The starting design was a 63-residue minibinder modelled against a bacterial FAS1-like dehydratase domain-containing protein.

Target sequence: MFPLPDSYASFKIKRLLNFRSRRISVQSLQTQFPNFIGAEAEPPRVARYAVNEAMIRNWVEAHDDRNSIYVDAEAARSTGRRDVVCPPAMISTWVMAGYRRYRQVQQLRADGASEDFAYSRLLGLLDEAGYTSVVATNVEQEYFAELSPGDHVTAYFTIEAISPFKQTALGHGCFITLFKKYVDQDGKTLVEERFRLLRFKPDAQTDTKPEAQEVIA

Starting design: MTVEIYSDGGGDLDGLLLAEALIQSSAKDYIRDNPNIRYRLRADAVRTEDGEFVIIATFDPVD

Predicted complex (target, then binder):
Amino acid sequence: MFPLPDSYASFKIKRLLNFRSRRISVQSLQTQFPNFIGAEAEPPRVARYAVNEAMIRNWVEAHDDRNSIYVDAEAARSTGRRDVVCPPAMISTWVMAGYRRYRQVQQLRADGASEDFAYSRLLGLLDEAGYTSVVATNVEQEYFAELSPGDHVTAYFTIEAISPFKQTALGHGCFITLFKKYVDQDGKTLVEERFRLLRFKPDAQTDTKPEAQEVIA
Amino acid sequence: MTVEIYSDGGGDLDGLLLAEALIQSSAKDYIRDNPNIRYRLRADAVRTEDGEFVIIATFDPVD
């Protein structure tokens, strides 16, 4: 028999038992949604490095972004800034986990497991109930402040909303809103991002088309 | 400022991100010339009456 289910080699079998042996009704699943709304979707990500000119210059070169305020301190000062500023599009780059973390996650998945975060648990419940298809419907970012070399970014992740189940043009499903908040070393808000997606069961004749009909404010 | 991008797949994440990048690039002179500006980028996948999908991206200064 496989090892104990809690910690090692038998987790693949435990995972199969946890998923294949349960059928979850829509009503049962919806009663669990309040446990997820407002929850920390995954742990905060603290940037491995402070904002720095070398990474900015590499990014600017790779994207051929010629805005002088990113690379020319005199140009930045002529606009009323104290120093060069980080391109806004780099906001998520600072909190990337890196190759070692990527390898750790890949090994976890190869062993048939997943990280035990609120978002991972929510997705697991949806998968178990057959809501395995996903499309992105909206993204919104609000930019509050700029970054300069020496600043340090932390990102926080929240499950902000989960809609009731409903029939959509792509299939039966629900919408999930994920909220990401980026702050600097002083806790100042830099960027707030809302990403909305639909998790659904496709209709028999519908394969992979995204659903935009349910863009609800 | 608004940009429309045709998307045959609809609300594909890559299409949404592309639309945001395009509208942010279109606004770069405004961002350069207005330090400490607060602004919102938004991209929505919208189904047309013809059954196609359009991604509508917007840039809005916020005070």
């Amino acid at each position: 028999m496989f090892p104990l289910p809690d910690s090692y080699a038998s987790f693949k079998i435990k995972r199969l038992l946890n998923f294949r042996s349960r059928r979850i009704s829509v009503q049962s699943l919806q009663t669990q949604f309040p446990n997820f709304i407002g929850a920390e979707a995954e742990p905060p990500r603290v940037a491995r490095y402070a904002v720095n000119e070398a990474m900015i210059r590499n990014w600017v070169e790779a994207h051929d972004d010629r805005n002088s305020i990113y690379v020319d301190a005199e140009a930045a000062r002529s606009t009323g800034r104290r120093d060069v500023v980080c391109p806004p599009a780099m906001i998520s780059t600072w909190v990337m986990a890196g190759y070692r973390r990527y390898r750790q996650v890949q090994q976890l998945r190869a062993d048939g497991a997943s990280e035990d975060f609120a978002y991972s648990r929510l997705l697991g419940l949806l998968d178990e109930a057959g809501y395995t298809s996903v499309v992105a419907t909206n993204v919104e970012q609000e930019y509050f402040a700029e970054l300069s070399p020496g600043d340090h970014v932390t990102a926080y992740f929240t499950i902000e909303a989960i809609s009731p189940f409903k029939q959509t043009a792509l299939g039966h499903g629900c919408f999930i809103t994920l909220f990401k908040k980026y702050v600097d070393q002083d806790g100042k808000t830099l960027v707030e991002e809302r990403f909305r997606l639909l998790r659904f069961k496709p209709d028999a004749q519908t394969d992979t088309k995204p659903e935009a009909q349910e863009v609800i404010a | 400022m608004t940009v429309e991008i045709y998307s045959d797949g609809g609300g594909d994440l890559d299409g949404l991100l592309l639309a945001e990048a395009l509208i942010q690039s279109s606004a770069k002179d405004y961002i350069r010339d207005n330090p400490n500006i607060r602004y919102r980028l938004r991209a929505d996948a919208v189904r047309t009456e013809d059954g196609e999908f359009v991604i509508i991206a917007t840039f809005d200064p916020v005070d």

The binder's second strand paired with an edge strand of the target, with Tyr39, Leu41, Ala43 and Ala45 making backbone hydrogen bonds to target Tyr143, Gln141, Val139 and Thr137, respectively. Binder Arg38, Arg40 and Arg42 formed salt bridges with the target's Glu140 and Glu142. The binder's first helix lay alongside, reaching from target Phe195 to Arg81. Nothing was measured in a laboratory: all structures and outcomes were computed. Each candidate was built on the best design so far, called the baseline, and compared with it.

The first candidate, p.Ser25Arg, replaced a helix serine that had no consistent contact with the target. It was predicted to be favorable for binding and became the baseline. The arginine hydrogen-bonded to the backbone of target His63 and rested against Asp65, while binder Gln24 gained hydrogen bonds to target Asp65 and Tyr70. A long, positive side chain probably suited this acidic loop, which serine was too short to reach.

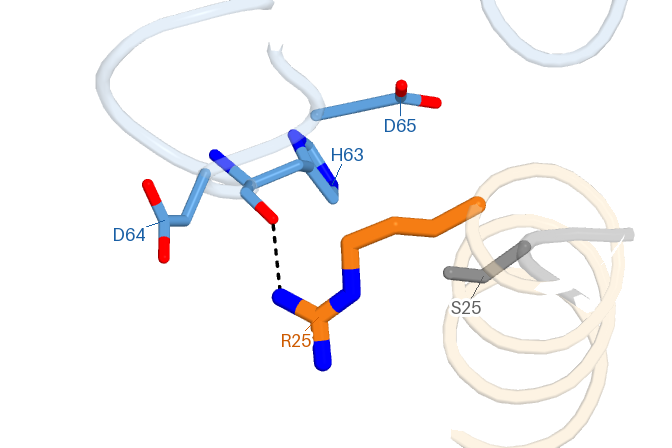
The p.Ser25Arg site beside target His63, Asp64 and Asp65, with the old side chain gray, the new one orange and target residues blue. These views use one predicted model apiece and draw its polar contacts as dashes; the text counts only contacts that most of the models share.

In p.Ala43Gly, the substitution fell on a strand residue whose backbone bonded to target Val139. The variant was predicted to bind far less avidly than the baseline, and no reliable binding arrangement emerged. Glycine can make the same backbone bonds, so its flexibility may have loosened the strand, at least in this sequence context.

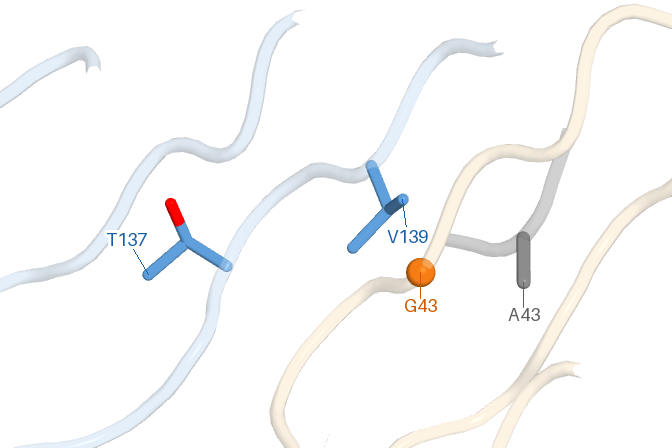
The p.Ala43Gly site with target Thr137 and Val139.

Next, p.Leu16Pro changed a helix leucine lying against target Ala136 and Asn138. This candidate was expected to bind more loosely. Proline touched target Ala136 and Val139, but binder Gly11 lost its backbone bond to Ala136, and binder Glu20 came close to the like-charged target Glu193. Lacking an amide hydrogen, proline probably distorted the helix.

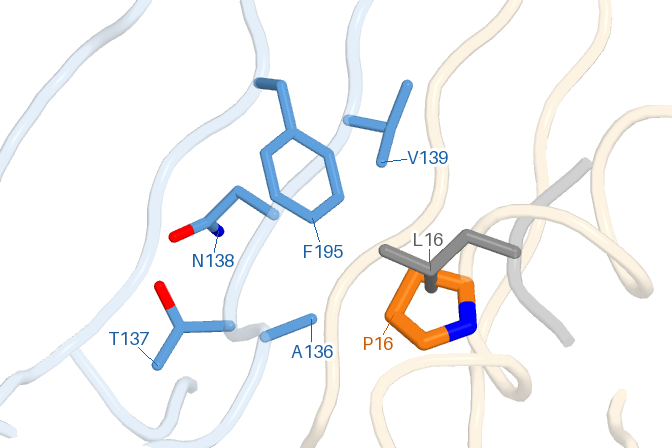
The p.Leu16Pro site near target Ala136, Asn138 and Val139.

The pair p.Asp12Gly + p.Arg32Ile altered a loop aspartate touching target Leu4 and a helix arginine that lay against target Ile69 and made a backbone hydrogen bond to Arg81. In the prediction, binding was severely compromised. Gly12 only grazed target Ala136, and Ile32 kept the Arg81 bond but met Asn67 instead of Ile69. Binder Gln24 lost its bonds to target Asp65 and Tyr70. Either substitution could have been responsible.

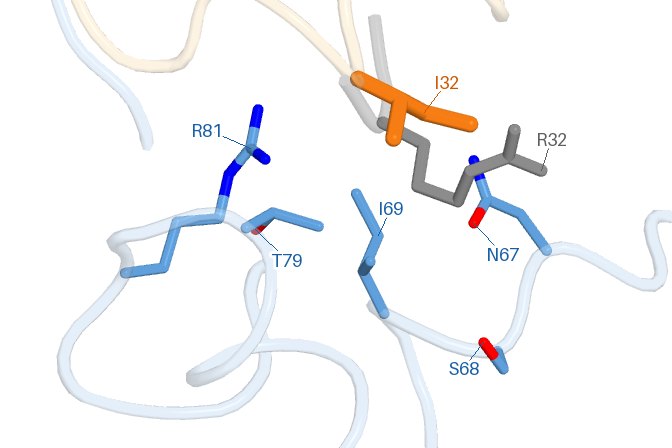
The p.Arg32Ile site with target Asn67, Ile69 and Arg81.

With p.Asp14Tyr, a helix position lacking any lasting target contact became aromatic. The computed verdict was an impaired binder. Tyrosine found no partner either, and binder Glu20 and Asp44 lost touch with target Gln141 and Asn138, respectively. The contacts at position 14 did not explain this.

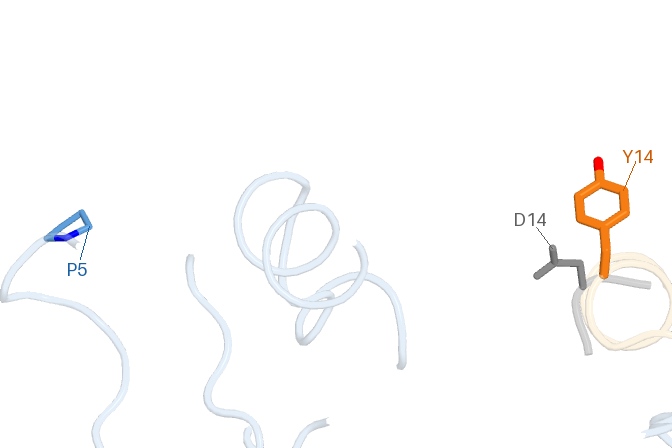
The p.Asp14Tyr site and target Pro5.

The single substitution p.Arg32Tyr returned to the arginine beside target Ile69 and Arg81. Predicted affinity was far lower than the baseline's, with no dependable placement on the target. Both replacements tried here were less flexible than arginine and uncharged, suggesting that its reach or charge mattered.

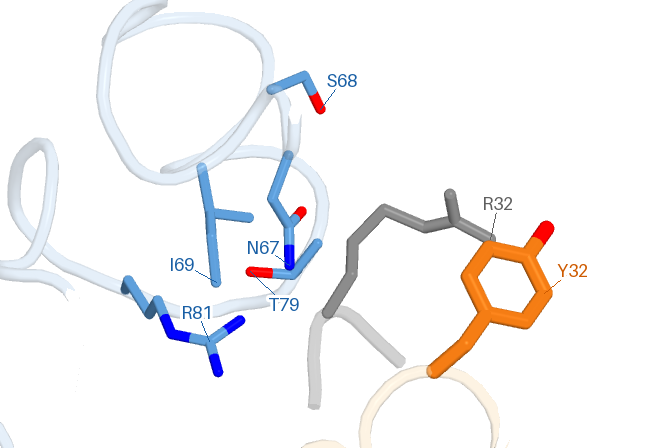
The p.Arg32Tyr variant overlaid on the baseline's pose, near target Asn67, Ile69 and Arg81.

The candidate p.Asp14Ala + p.Gln24Ser + p.Tyr39Phe changed the noncontacting aspartate, the glutamine bonded to target Asp65, Tyr70 and the Ala89 backbone, and the strand tyrosine against target Pro88 and Tyr143. The combination was predicted to be unfavorable for binding. Phe39 preserved the tyrosine's contacts, whereas neither Ala14 nor Ser24 engaged the target consistently. Losing the glutamine's hydrogen bonds was the likeliest cause, although it was not tested alone.

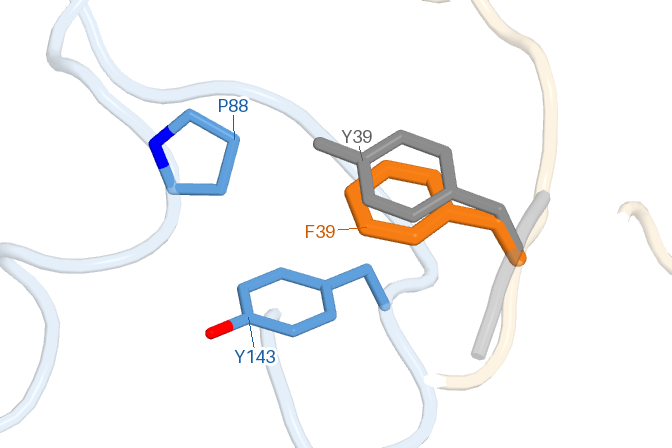
The p.Tyr39Phe site with target Pro88 and Tyr143.

In p.Gly10Val + p.Leu41Ile, the old loop glycine had no regular partner, while the strand leucine bonded to the backbone of target Gln141 and leaned on Tyr143. The variant was expected to bind less avidly. Val10 gained nothing, Ile41 kept the backbone bond but lost Tyr143, and the binder shifted, breaking Gln24's bonds to target Asp65 and Tyr70. Isoleucine, which branches closer to the backbone, may have fitted poorly, though valine could have contributed.

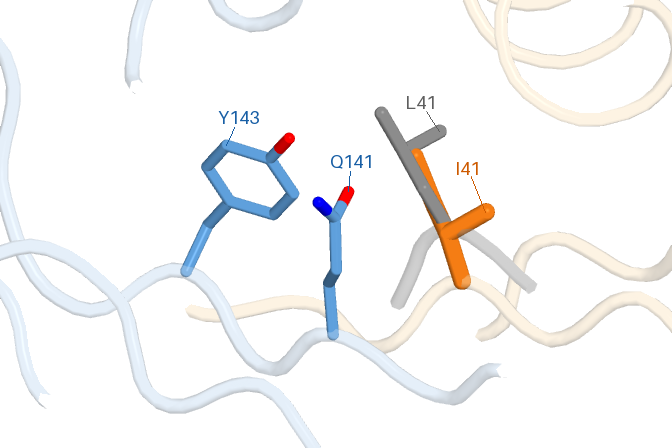
The p.Leu41Ile site with target Gln141 and Tyr143.

Then p.Glu20Leu + p.Tyr39Phe replaced the helix glutamate against target Val139 and Gln141, together with the tyrosine against target Pro88 and Tyr143. This candidate was predicted to bind more tightly, and both substitutions entered the baseline. Each new residue kept the same partners, and binder Ala21 gained contact with target His63. Leucine plausibly spared the cost of burying a charge against valine, but removing the tyrosine hydroxyl may also have helped.

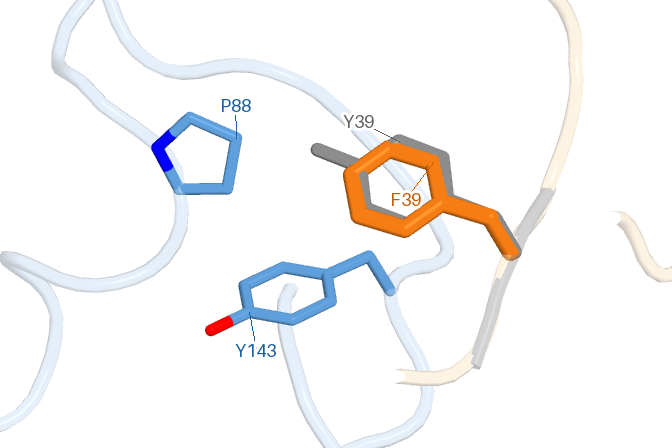
The p.Tyr39Phe site beside target Pro88 and Tyr143.

The triple p.Gly11Pro + p.Ala43Gly + p.Arg47Leu involved two residues with backbone bonds to target Ala136 and Val139, respectively, and a strand arginine touching target Pro210. It appeared neutral in the prediction and was not kept. Both backbone bonds survived, and Leu47 only brushed target Ala169, Leu170 and Ala212. Glycine at position 43 was tolerated here, so its earlier cost apparently depended on the surrounding sequence.

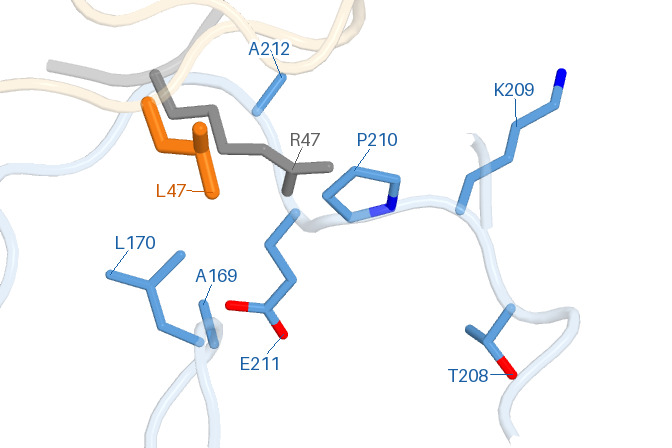
The p.Arg47Leu site near target Ala169, Leu170, Pro210 and Ala212.

In p.Leu13Tyr + p.Ala43Gly, a helix leucine resting on target Phe195 changed along with the alanine paired to target Val139. The computed verdict was an equivalent binder, leaving the baseline unchanged. Tyr13 retained Phe195 and added hydrogen bonds to target Lys180 and Glu193, while Gly43 kept its backbone bond. A gain from tyrosine may have offset a cost from glycine, or both effects may have been small.

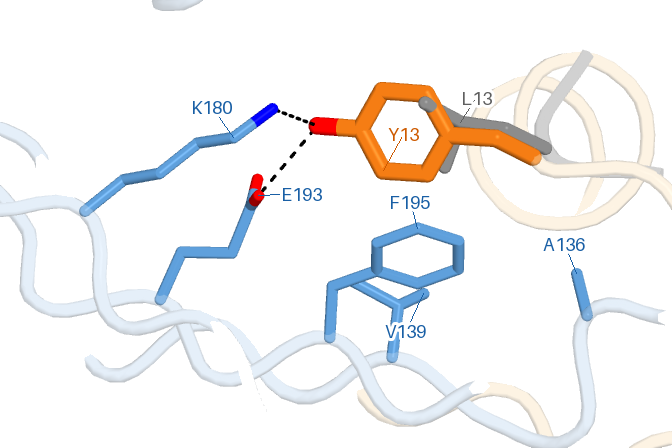
The p.Leu13Tyr site with target Lys180, Glu193 and Phe195.

The candidate p.Arg38Tyr + p.Asp44Thr + p.Phe53Gln replaced a loop arginine that bridged to target Glu142 and touched Phe144, a strand aspartate against target Asn138, and a third-strand phenylalanine without a persistent target contact. Predicted affinity was much lower, and the complex could not be modelled with confidence. Losing the salt bridge may have mattered, as may a disturbance of the binder's own sheet.

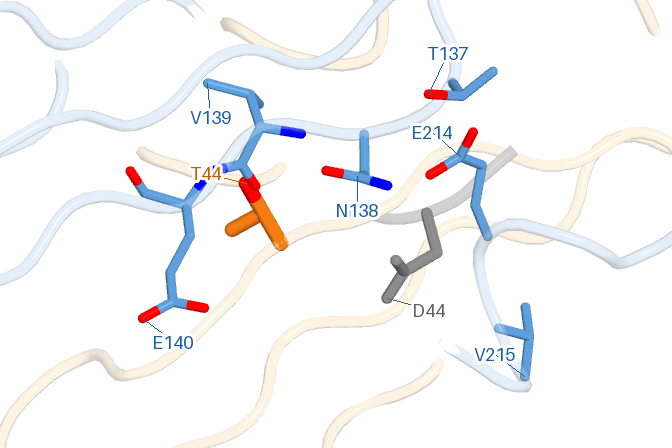
The p.Asp44Thr site, with the variant overlaid on the baseline's pose, near target Thr137, Asn138 and Val139.

In p.Asp12Leu + p.Leu13Ile + p.Arg38Trp, the old residues respectively skimmed target Ala136, rested on Phe195 and formed the Glu142 salt bridge. The set was predicted to be unfavorable for binding. Leu12 reached target Val135, Ile13 kept Phe195, and Trp38 lay against Glu142 and Phe144 without a charge to pair. Binder Gly11 also lost its backbone bond to target Ala136. The added hydrophobic contact apparently did not repay these polar losses.

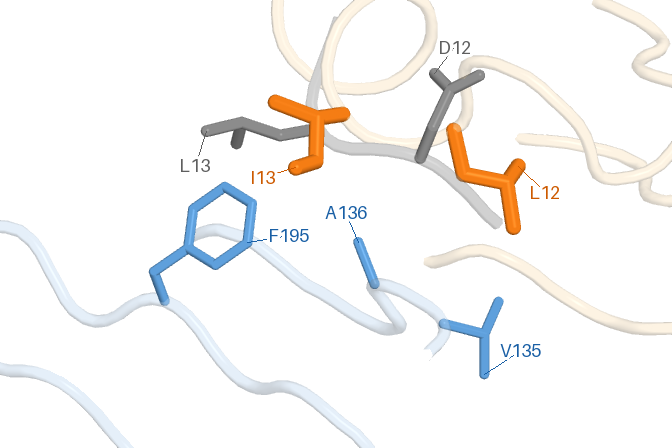
The p.Asp12Leu and p.Leu13Ile sites with target Val135, Ala136 and Phe195.

The combination p.Gly10Leu + p.Gly11Pro + p.Leu13Tyr changed the unpartnered glycine, the glycine bonded to target Ala136, and the leucine on target Phe195. It was expected to bind more avidly and became the baseline. Leu10 and Pro11 both settled against target Val135, the Ala136 bond persisted, and Tyr13 again bonded to target Lys180 and Glu193. Replacing two glycines may have stiffened the loop while covering a hydrophobic patch, but no substitution could be credited individually.

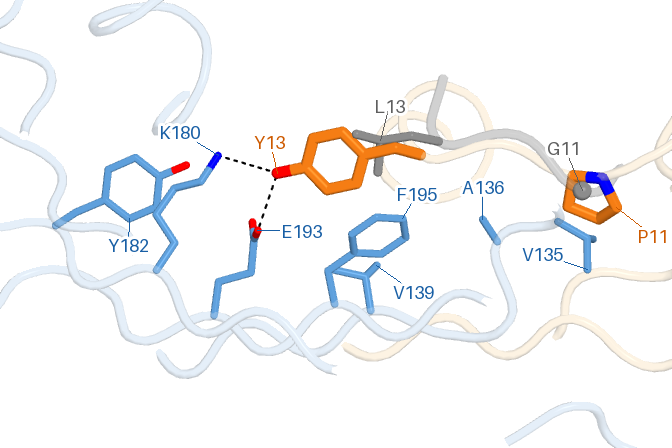
The p.Gly11Pro and p.Leu13Tyr sites with target Val135, Ala136, Lys180, Glu193 and Phe195.

Next, p.Tyr13Trp + p.Pro35Gln + p.Arg40Asp altered that tyrosine, a loop proline against target Arg81, and a strand arginine bridging target Glu140 and Glu142. The candidate was predicted to bind far more loosely, with no credible bound arrangement. Aspartate would be expected to repel both glutamates, and tryptophan lacks tyrosine's hydroxyl, but these effects were not separated from the loss of proline.

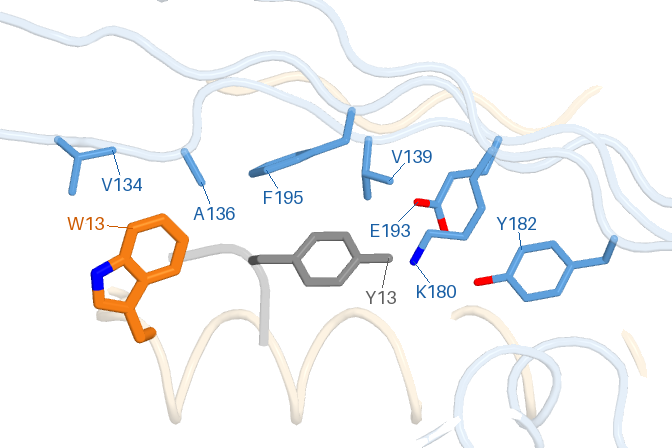
The p.Tyr13Trp site, with the variant overlaid on the baseline's pose, near target Lys180, Glu193 and Phe195.

With p.Leu18Glu, a helix leucine at the fringe of target His63 became acidic. The substitution appeared neutral in the prediction and was not retained. Glutamate hydrogen-bonded to His63, while binder Phe53 lost contact with target Ile216. A bond at the interface's edge competes with water and probably added little.

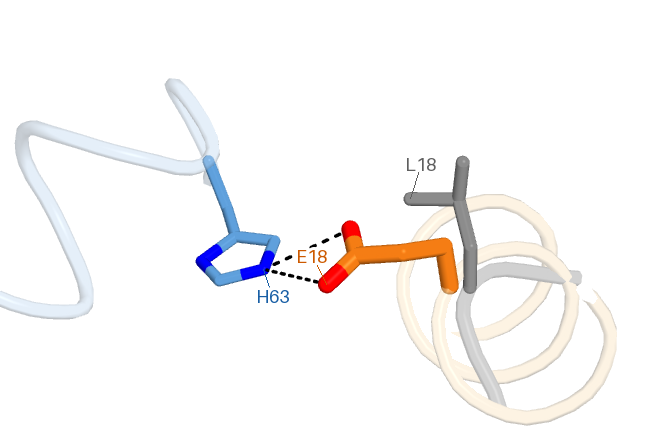
The p.Leu18Glu site with target His63.

The best design overall carried p.Gly10Leu + p.Gly11Pro + p.Leu13Tyr + p.Glu20Leu + p.Ser25Arg + p.Tyr39Phe. It was predicted to bind far better than the starting design, through a confidently modelled interface.

Final design: MTVEIYSDGLPDYDGLLLALALIQRSAKDYIRDNPNIRFRLRADAVRTEDGEFVIIATFDPVD

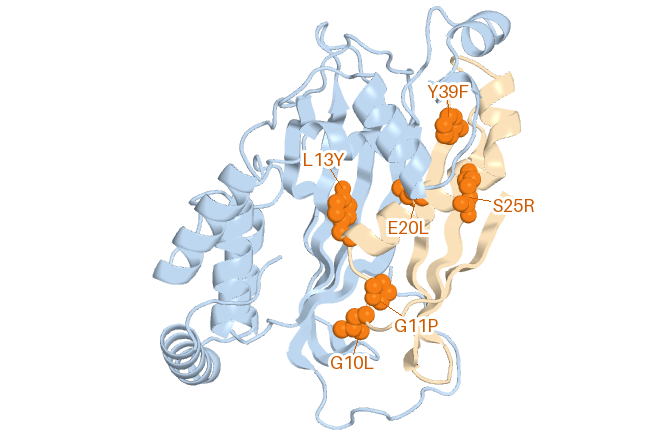
The whole final complex, with the target pale blue, the binder pale orange and side chains differing from the start as orange spheres.

For this target, the predictions favor a binder strand paired along target Thr137 to Tyr143, with an aromatic ring at binder position 39, leucine at 41 and alanine as the safer choice at 43. Arginines at 38 and 40 complement the target's glutamates. On the helix, they favor leucines at 16 and 20 over target Val139, glutamine at 24 for its hydrogen bonds, arginine at 25 toward target His63 and Asp65, and arginine at 32 beside target Ile69. As a group, they also favor Leu10 and Pro11 against target Val135, with Tyr13 reaching target Lys180 and Glu193 across Phe195. They argue against proline at 16 and tyrosine at 14 or 32 and, less certainly because the evidence came from combinations, against shortening Gln24, placing isoleucine at 41, or removing positive charge opposite target Glu140 and Glu142.